The target is a protein from a Saprospiraceae bacterium, annotated as a sugar transporter, and the sequence used here may be just one domain of it. The binding site is made mostly of loops, where hydrophobic side chains lie among exposed backbone groups.

Target sequence: MSKILIFCFASVLSFFSNAQNNAPLDPVKWFYVAQKTADGEYNLLITANIEKKWNIYSQYLPSNDGPVATTFSFEKDNIAELVGKTTEDGHKKEGFDEMFGMNVVKFTDKVVFTQKVKVKKGTKSIKGVVNYMCCDSEMCLPPKDVSFEILL

The starting design was a 76-residue minibinder: MEEEKEEYLELLEEFEEYYEKKGVDEKILEYLEKIMEKLEKGEGYAFFRKEKNDPELFREFIREYKKFLKIKKEKQ

A model of the two together, with the target as the first chain:
Amino acid sequence: MSKILIFCFASVLSFFSNAQNNAPLDPVKWFYVAQKTADGEYNLLITANIEKKWNIYSQYLPSNDGPVATTFSFEKDNIAELVGKTTEDGHKKEGFDEMFGMNVVKFTDKVVFTQKVKVKKGTKSIKGVVNYMCCDSEMCLPPKDVSFEILL
Amino acid sequence: MEEEKEEYLELLEEFEEYYEKKGVDEKILEYLEKIMEKLEKGEGYAFFRKEKNDPELFREFIREYKKFLKIKKEKQ
Repeated sequence: MSKILIFCFASVLSFFSNAQNNAPLDPVKWFYVAQKTADGEYNLLITANIEKKWNIYSQYLPSNDGPVATTFSFEKDNIAELVGKTTEDGHKKEGFDEMFGMNVVKFTDKVVFTQKVKVKKGTKSIKGVVNYMCCDSEMCLPPKDVSFEILL
Repeated sequence: MEEEKEEYLELLEEFEEYYEKKGVDEKILEYLEKIMEKLEKGEGYAFFRKEKNDPELFREFIREYKKFLKIKKEKQ
């Protein structure tokens, strides 16, 4: 039996990144996909991939006095109905945040936000905006709007 | 890069004008001025840096900034 395959993965990737004094402009990458569930009905899956050591905050925080919660605004021209709340599925951390002096709910690594929608006949895409704030252990960046268009 | 820097500077200047009209805490204005200075120097777009900023002051700053953003969106 060949042992050679084990060596092929061990030695290739030696990327060193040294973060300078400047924060990355945006440690969060957004991805979008629609899943058809019935005629005129879709789940909109909105994924945040979050750089190591960074986090974003849940839509559903215990107070409005803390960090900027993640929020979604969907353009309603093509939407007949937003069905239920936008759900969250990801690497969740809950607990007291000393920076904000309160319990928060945050996500690291990856989180998928899912919104079920019923669309108007002939709709080809859904446009919207996500607003979010990200922090790591040392700094917080300004809240940011990211516009999206999700093809159906 | 330079477009995003200009966009943030304009937004922060707009917030500064809003906050000055309230006639309130000079510490918030000093905090904002330091943020804008660092942005102009290319030191990043952080609202808070643990080694340099008071957490209580940051908390008050972000509370006021969120109020400003809400008012700004309502004018659109």

Every structure here was computed, and each reported effect reflects a model's assessment of the interface rather than a measurement.

At the start, a binder loop ran along the target's Glu138 to Pro143, pairing backbone to backbone with Glu138 and Cys140. The binder's third helix covered the target's Met99, Phe100 and Met133 and reached Asn64, Gly66 and Val68. Each variant was built on and compared with the best design so far, called the reference.

E43M was predicted to boost binding. The binder's Glu43 had made a backbone hydrogen bond with the target's Asn22, whereas Met43 had no steady contact. The binder shifted: its Phe47 traded contacts with Cys140 and Pro142 for Met139, Ile62 reached Phe100, and Arg63 met Asp65. Any benefit probably came from this repositioning. The variant became the reference.

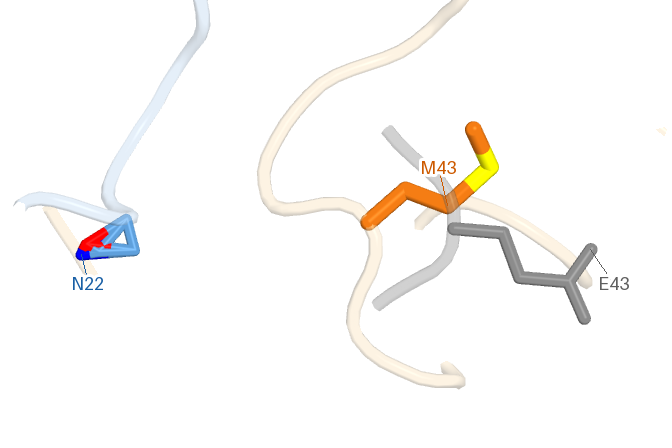
E43M near the target's Asn22, with the old side chain in gray, the new one in orange and target residues in blue. In every panel, a dashed line is a polar contact in that particular model; some don't hold up in repeat predictions, and the text doesn't count them.

For Y45P+A46P, the predicted effect was positive, and both substitutions were carried forward. Pro45 lay against the target's Leu25 and Leu141, as Tyr45 had in the reference, and Pro46 took over Ala46's contact with Pro142. Proline restricts the backbone, so the pair may have stiffened the loop in a suitable shape, though their separate contributions are unknown.

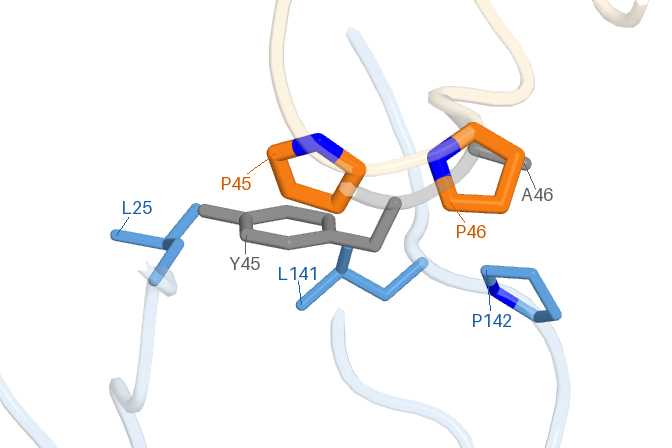
Y45P+A46P with the target's Leu25, Leu141 and Pro142, the old binder overlaid on the new pose.

F58Y+R59P+R63Q was predicted to be severely damaging, and the model could no longer place the binder reliably. Phe58 had nestled against the target's Met99, Phe100 and Cys140. Arg59 had touched Phe100 and hydrogen-bonded to the backbone of Glu98 and Met99, while Arg63 had rested on Asp65. A proline within the helix, a hydroxyl in a greasy patch or the loss of the arginines could each be responsible.

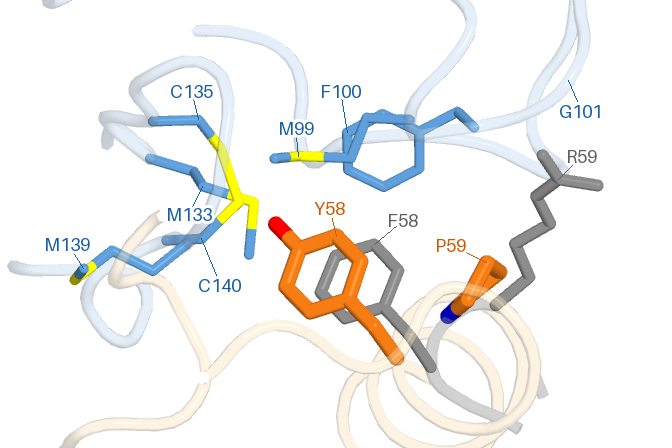
F58Y and R59P overlaid on the earlier pose, with target residues including Met99, Phe100, Met133 and Cys140.

K5I+F48L was predicted to diminish binding sharply, leaving no dependable pose. The binder's Lys5 had no steady contact, but Phe48 had sat against the target's Cys140 and Pro142 and paired with the Cys140 backbone. Aromatic rings stack well on proline, making the lost ring the likelier cause, although it was not tested alone.

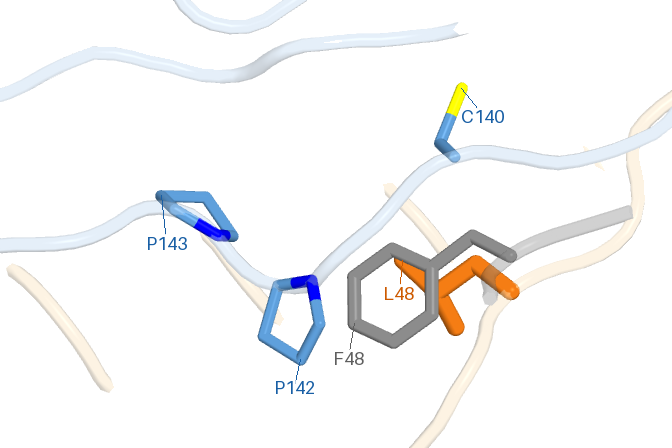
F48L beside the target's Cys140, Pro142 and Pro143.

The predicted effect of M1W was negative. Met1 had touched the target's Asn22, Ala23 and Pro24, while Trp1 reached only Pro24, and the binder's Phe48 lost its packing against Cys140. A flexible methionine may follow this edge of the site better than a rigid indole.

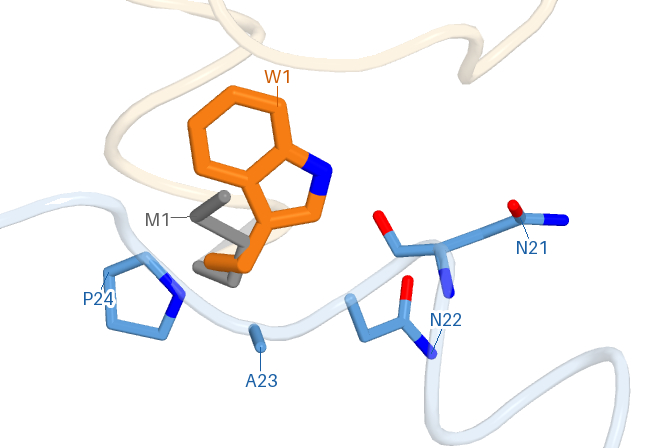
M1W with the target's Asn21, Asn22, Ala23 and Pro24.

K75E was predicted to be very harmful. Neither residue at this position, near the end of the third helix, touched the target steadily. Elsewhere, the binder's Lys50 lost its hydrogen bond to the Ser137 backbone and its packing against Glu138. Added negative charge might be unwelcome at a site bearing several acidic residues, but the local contacts offer no explanation.

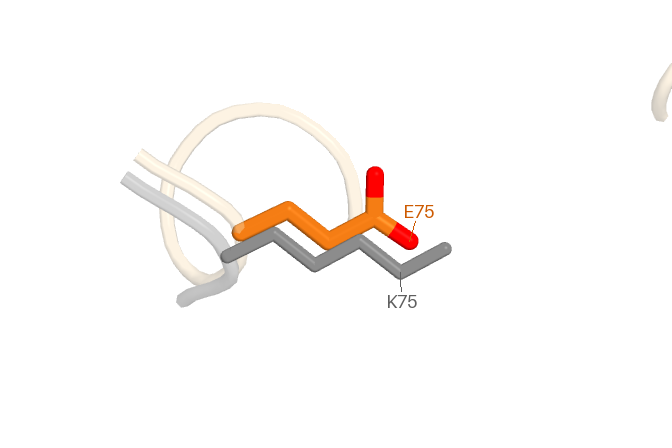
K75E, with no target residue near enough to be drawn.

K50F was predicted to be advantageous and joined the reference. Lys50 had lain against the target's Met99 and Glu138 and hydrogen-bonded to the Ser137 backbone. Phe50 kept only the Met99 packing and the backbone pairing with Glu138. Since methionine packs well against aromatic rings, a better match to Met99 may have outweighed the lost contacts.

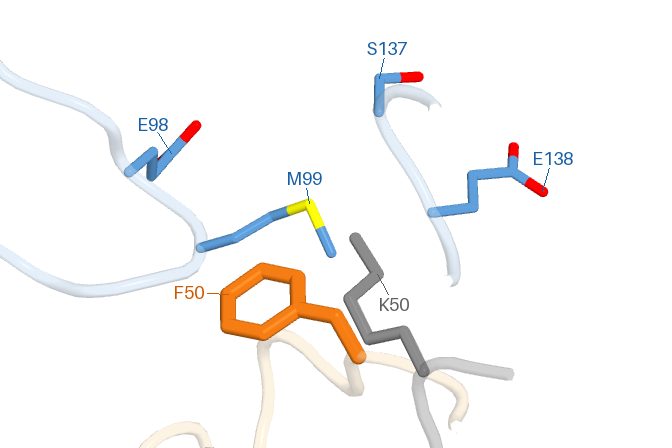
K50F among the target's Glu98, Met99, Ser137 and Glu138.

E16R was predicted to be tolerated, with no real gain, so it was not kept. This position in the binder's first helix had no steady target contact with either charge.

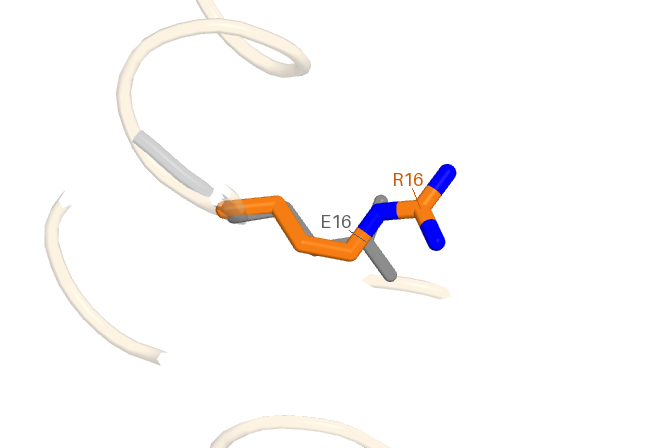
E16R, with no target residue in drawing range.

With F47L+F50I+R63N, the predicted effect was strongly negative. In the reference, Phe47 had spanned the target's Leu25, Trp54, Met139 and Leu141, but Leu47 touched only Met139. Ile50 still met Met99 and Glu138, and Asn63 packed against Asp65 and bonded to the Gly66 backbone. The binder moved, bringing its Pro55 onto Phe100 and Gly101 while Arg59 lost its hydrogen bonds to Glu98 and Met99. The new contacts apparently could not repay the losses, and no single substitution can be blamed.

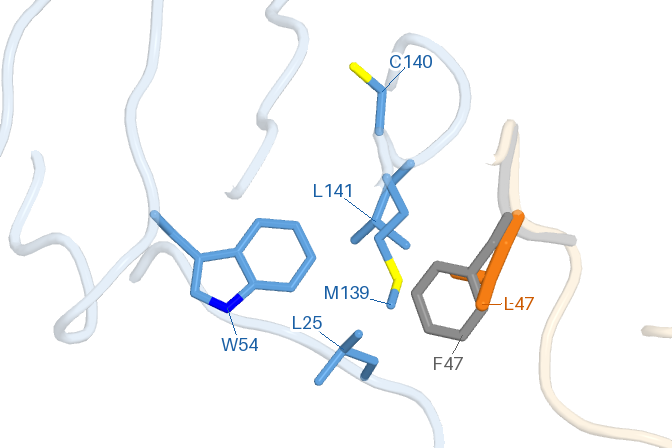
F47L with the target's Leu25, Trp54, Met139, Cys140 and Leu141.

F47V on its own was predicted to be harmless but no improvement, leaving the reference unchanged. Val47 gave up the target's Leu25 and Trp54 while holding Met139 and Leu141, and the binder's Pro45 slipped off Leu141. A large ring thus seemed unnecessary here. Valine favors an extended backbone, which may suit a segment lying alongside the target's chain.

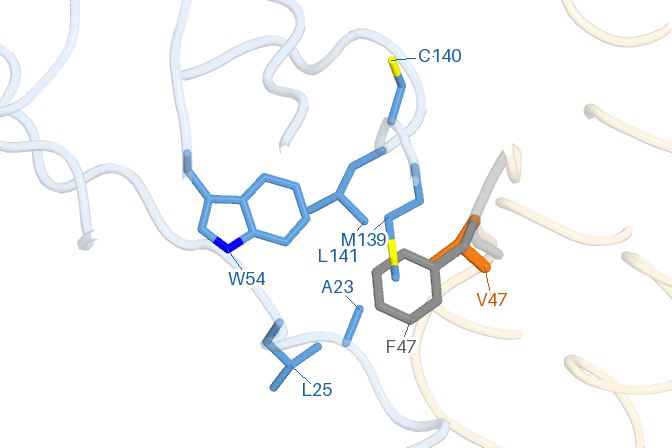
F47V with target residues including Leu25, Trp54, Met139 and Leu141.

R59A+I62Y was predicted to diminish binding greatly, and no trustworthy pose emerged. Both original residues had touched the target's Phe100. Alanine cannot reproduce Arg59's hydrogen bonds to the Glu98 and Met99 backbone, and tyrosine may be too bulky for the space Ile62 filled. Either could have unseated the helix.

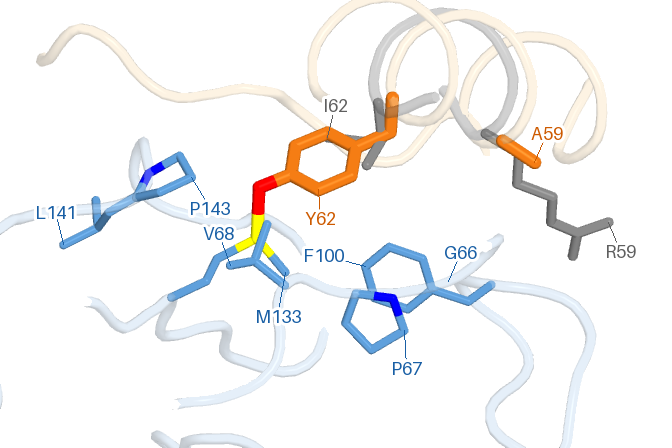
R59A+I62Y with target residues including Val68, Phe100, Met133 and Pro143.

The pair E13H+F58M was predicted to be highly damaging. Binder position 13 made no steady contact before or after. Met58 retained the target's Met99 and Phe100 but lost Cys140, and as the pose shifted, the binder's Pro45, Pro46 and Phe48 lost packing along Cys140 to Pro142. Phe58's ring may brace the helix between two target loops, though this pair does not isolate its role.

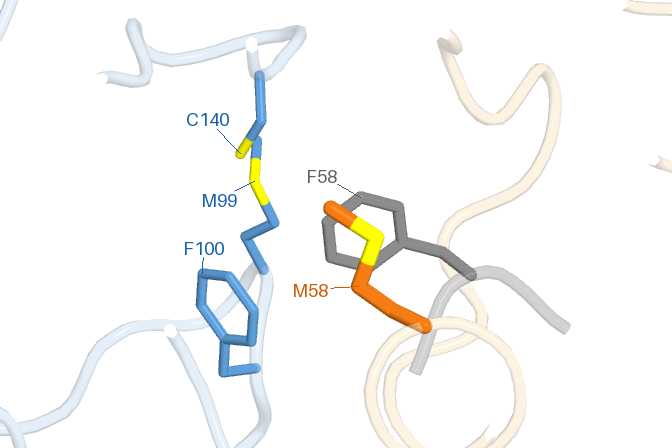
F58M against the target's Met99, Phe100 and Cys140.

E4G+F48Y had a strongly negative predicted effect, with the binder's placement left uncertain. Glu4 had touched the target's Pro24, and glycine both removes that side chain and tends to weaken a helix. Tyrosine keeps the ring that Phe48 laid against Cys140 and Pro142, but its hydroxyl may fit poorly among these nonpolar neighbors. The two explanations cannot be separated.

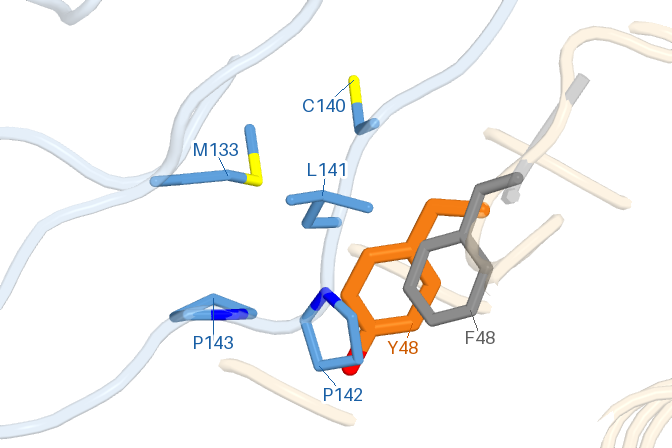
F48Y with the target's Met133 and Cys140 through Pro143.

M1D+E10D+P45Y was predicted to be very harmful and yielded no credible pose. Met1 had only grazed the target's Asn22 to Pro24, Glu10 had no steady contact, and Pro45 had lain against Leu25 and Leu141. Tyrosine had occupied position 45 in earlier references, so it is hardly forbidden there. It may sit badly next to Pro46, or the aspartates may have disturbed the start of the binder.

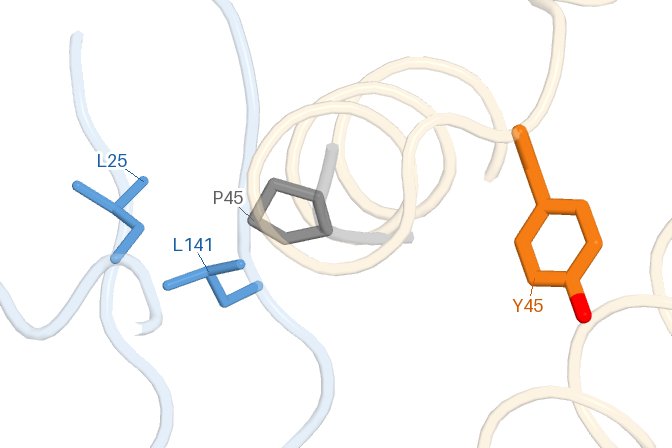
P45Y overlaid on the earlier pose, beside the target's Leu25 and Leu141.

For E10D+F47A+R59L, the prediction was a steep drop in binding. Position 10 stayed clear of the target. Ala47 touched only Met139, losing Leu141 as Leu47 had. Leu59 preserved the packing on Phe100 but could not supply arginine's hydrogen bonds, and the binder's Ile62 came off Phe100. Weakening the loop and helix together plausibly accounts for the result.

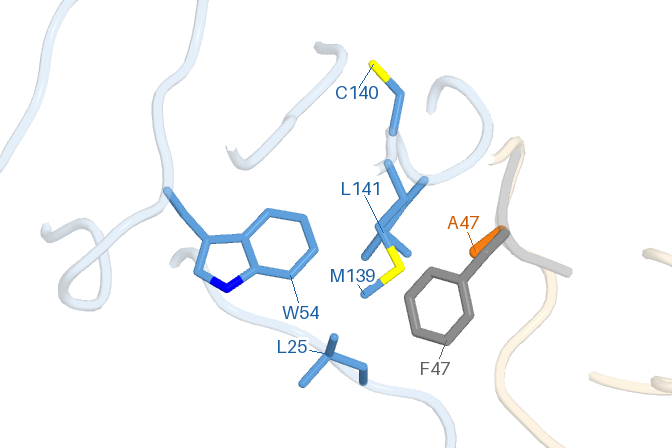
F47A with the target's Leu25, Trp54, Met139, Cys140 and Leu141.

E3W was predicted to be neutral and was left behind. Glu3 had no steady contact, and Trp3 merely brushed the target's Pro24 and Pro143, probably burying too little surface to matter.

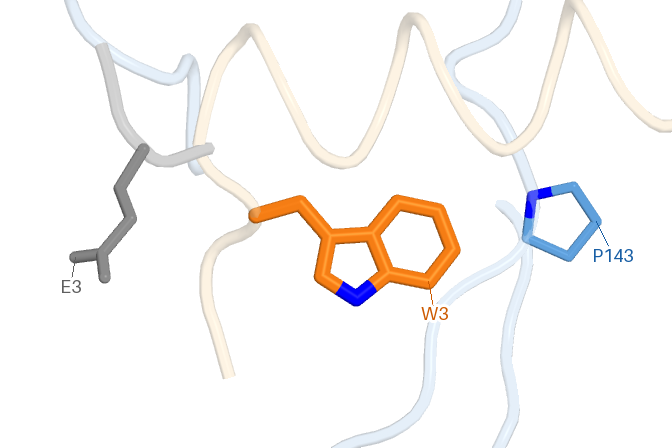
E3W near the target's Pro143, with the old binder overlaid on the new pose.

Y19L+F47V+E51D was predicted to be helpful and became the reference. Val47 again held the target's Met139 and Leu141, while positions 19 and 51 had no steady contacts before or after. The binder's Ile62 gained Met133, although Pro45 lost Leu141 and Phe48 lost its packing on Cys140. Because F47V alone had been neutral, the gain presumably involved one or both of its companions, perhaps through subtle adjustments of the binder's fold.

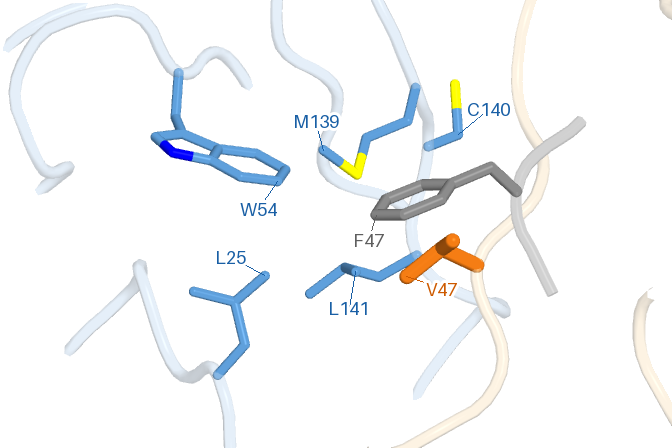
F47V with the target's Leu25, Trp54, Met139, Cys140 and Leu141.

The predicted effect of E20I was negligible, and it was not adopted. Neither glutamate nor isoleucine at this first-helix position engaged the target, so the added hydrophobic surface had no partner there.

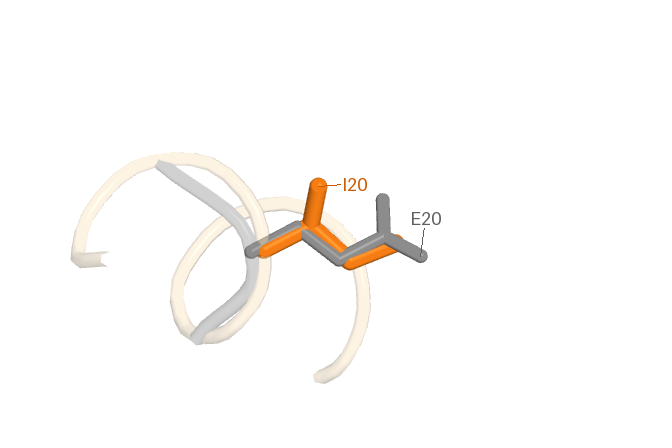
E20I, with no target residue close enough to show.

E13Y+E16R was predicted to be tolerated without improving on the reference. The pose shifted, but neither binder position made a steady target contact before or after. The substitutions were not retained.

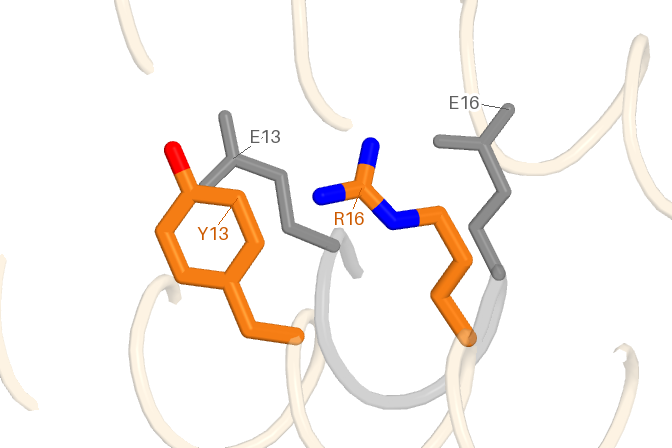
E13Y+E16R, with no target residue near enough to appear.

The best design overall carried Y19L+E43M+Y45P+A46P+F47V+K50F+E51D. It was predicted to bind far better than the start, and its interface was modelled with confidence.

Final sequence: MEEEKEEYLELLEEFEEYLEKKGVDEKILEYLEKIMEKLEKGMGPPVFRFDKNDPELFREFIREYKKFLKIKKEKQ

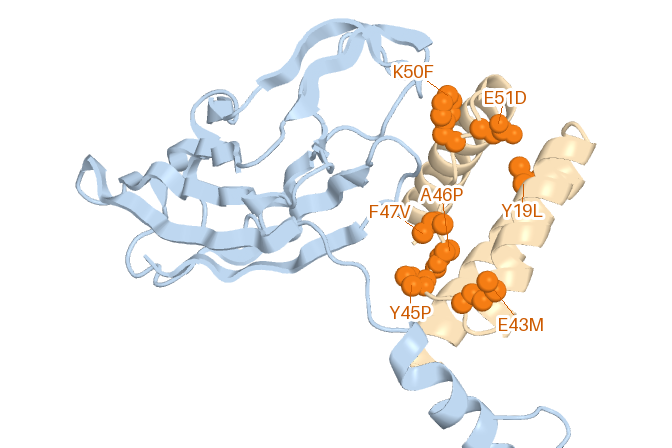
The final complex, with the target in pale blue, the binder in pale orange and side chains that differ from the start as orange spheres.

The predictions favor a binder that grips this target with both a loop and a helix. In the loop, positions 48 and 50 pair with the backbone of the target's Cys140 and Glu138, and phenylalanines there cover Pro142 and Met99. Prolines at 45 and 46 were favored together. Position 47 appears to need a hydrophobic side chain that reaches both Met139 and Leu141, for which valine sufficed.

On the helix, the favored arrangement puts Phe58 against the target's Met99, Phe100 and Cys140, and Ile62 against Phe100 and Met133. Arg59 hydrogen-bonds to the backbone of Glu98 and Met99. Around them, the binder's Arg63 meets Asp65, Lys66 bonds to the backbone of Asn64, Gly66 and Pro67, and Tyr65 and Leu69 cover Pro143, though none of these was varied alone.

The predictions argue against replacing Phe48, Phe58, Arg59 or Ile62, with the caveat that each was only changed alongside other residues. They also disfavor tryptophan at position 1 and glutamate at 75, while the substitutions tried at 3, 16 and 20 offered no predicted gain.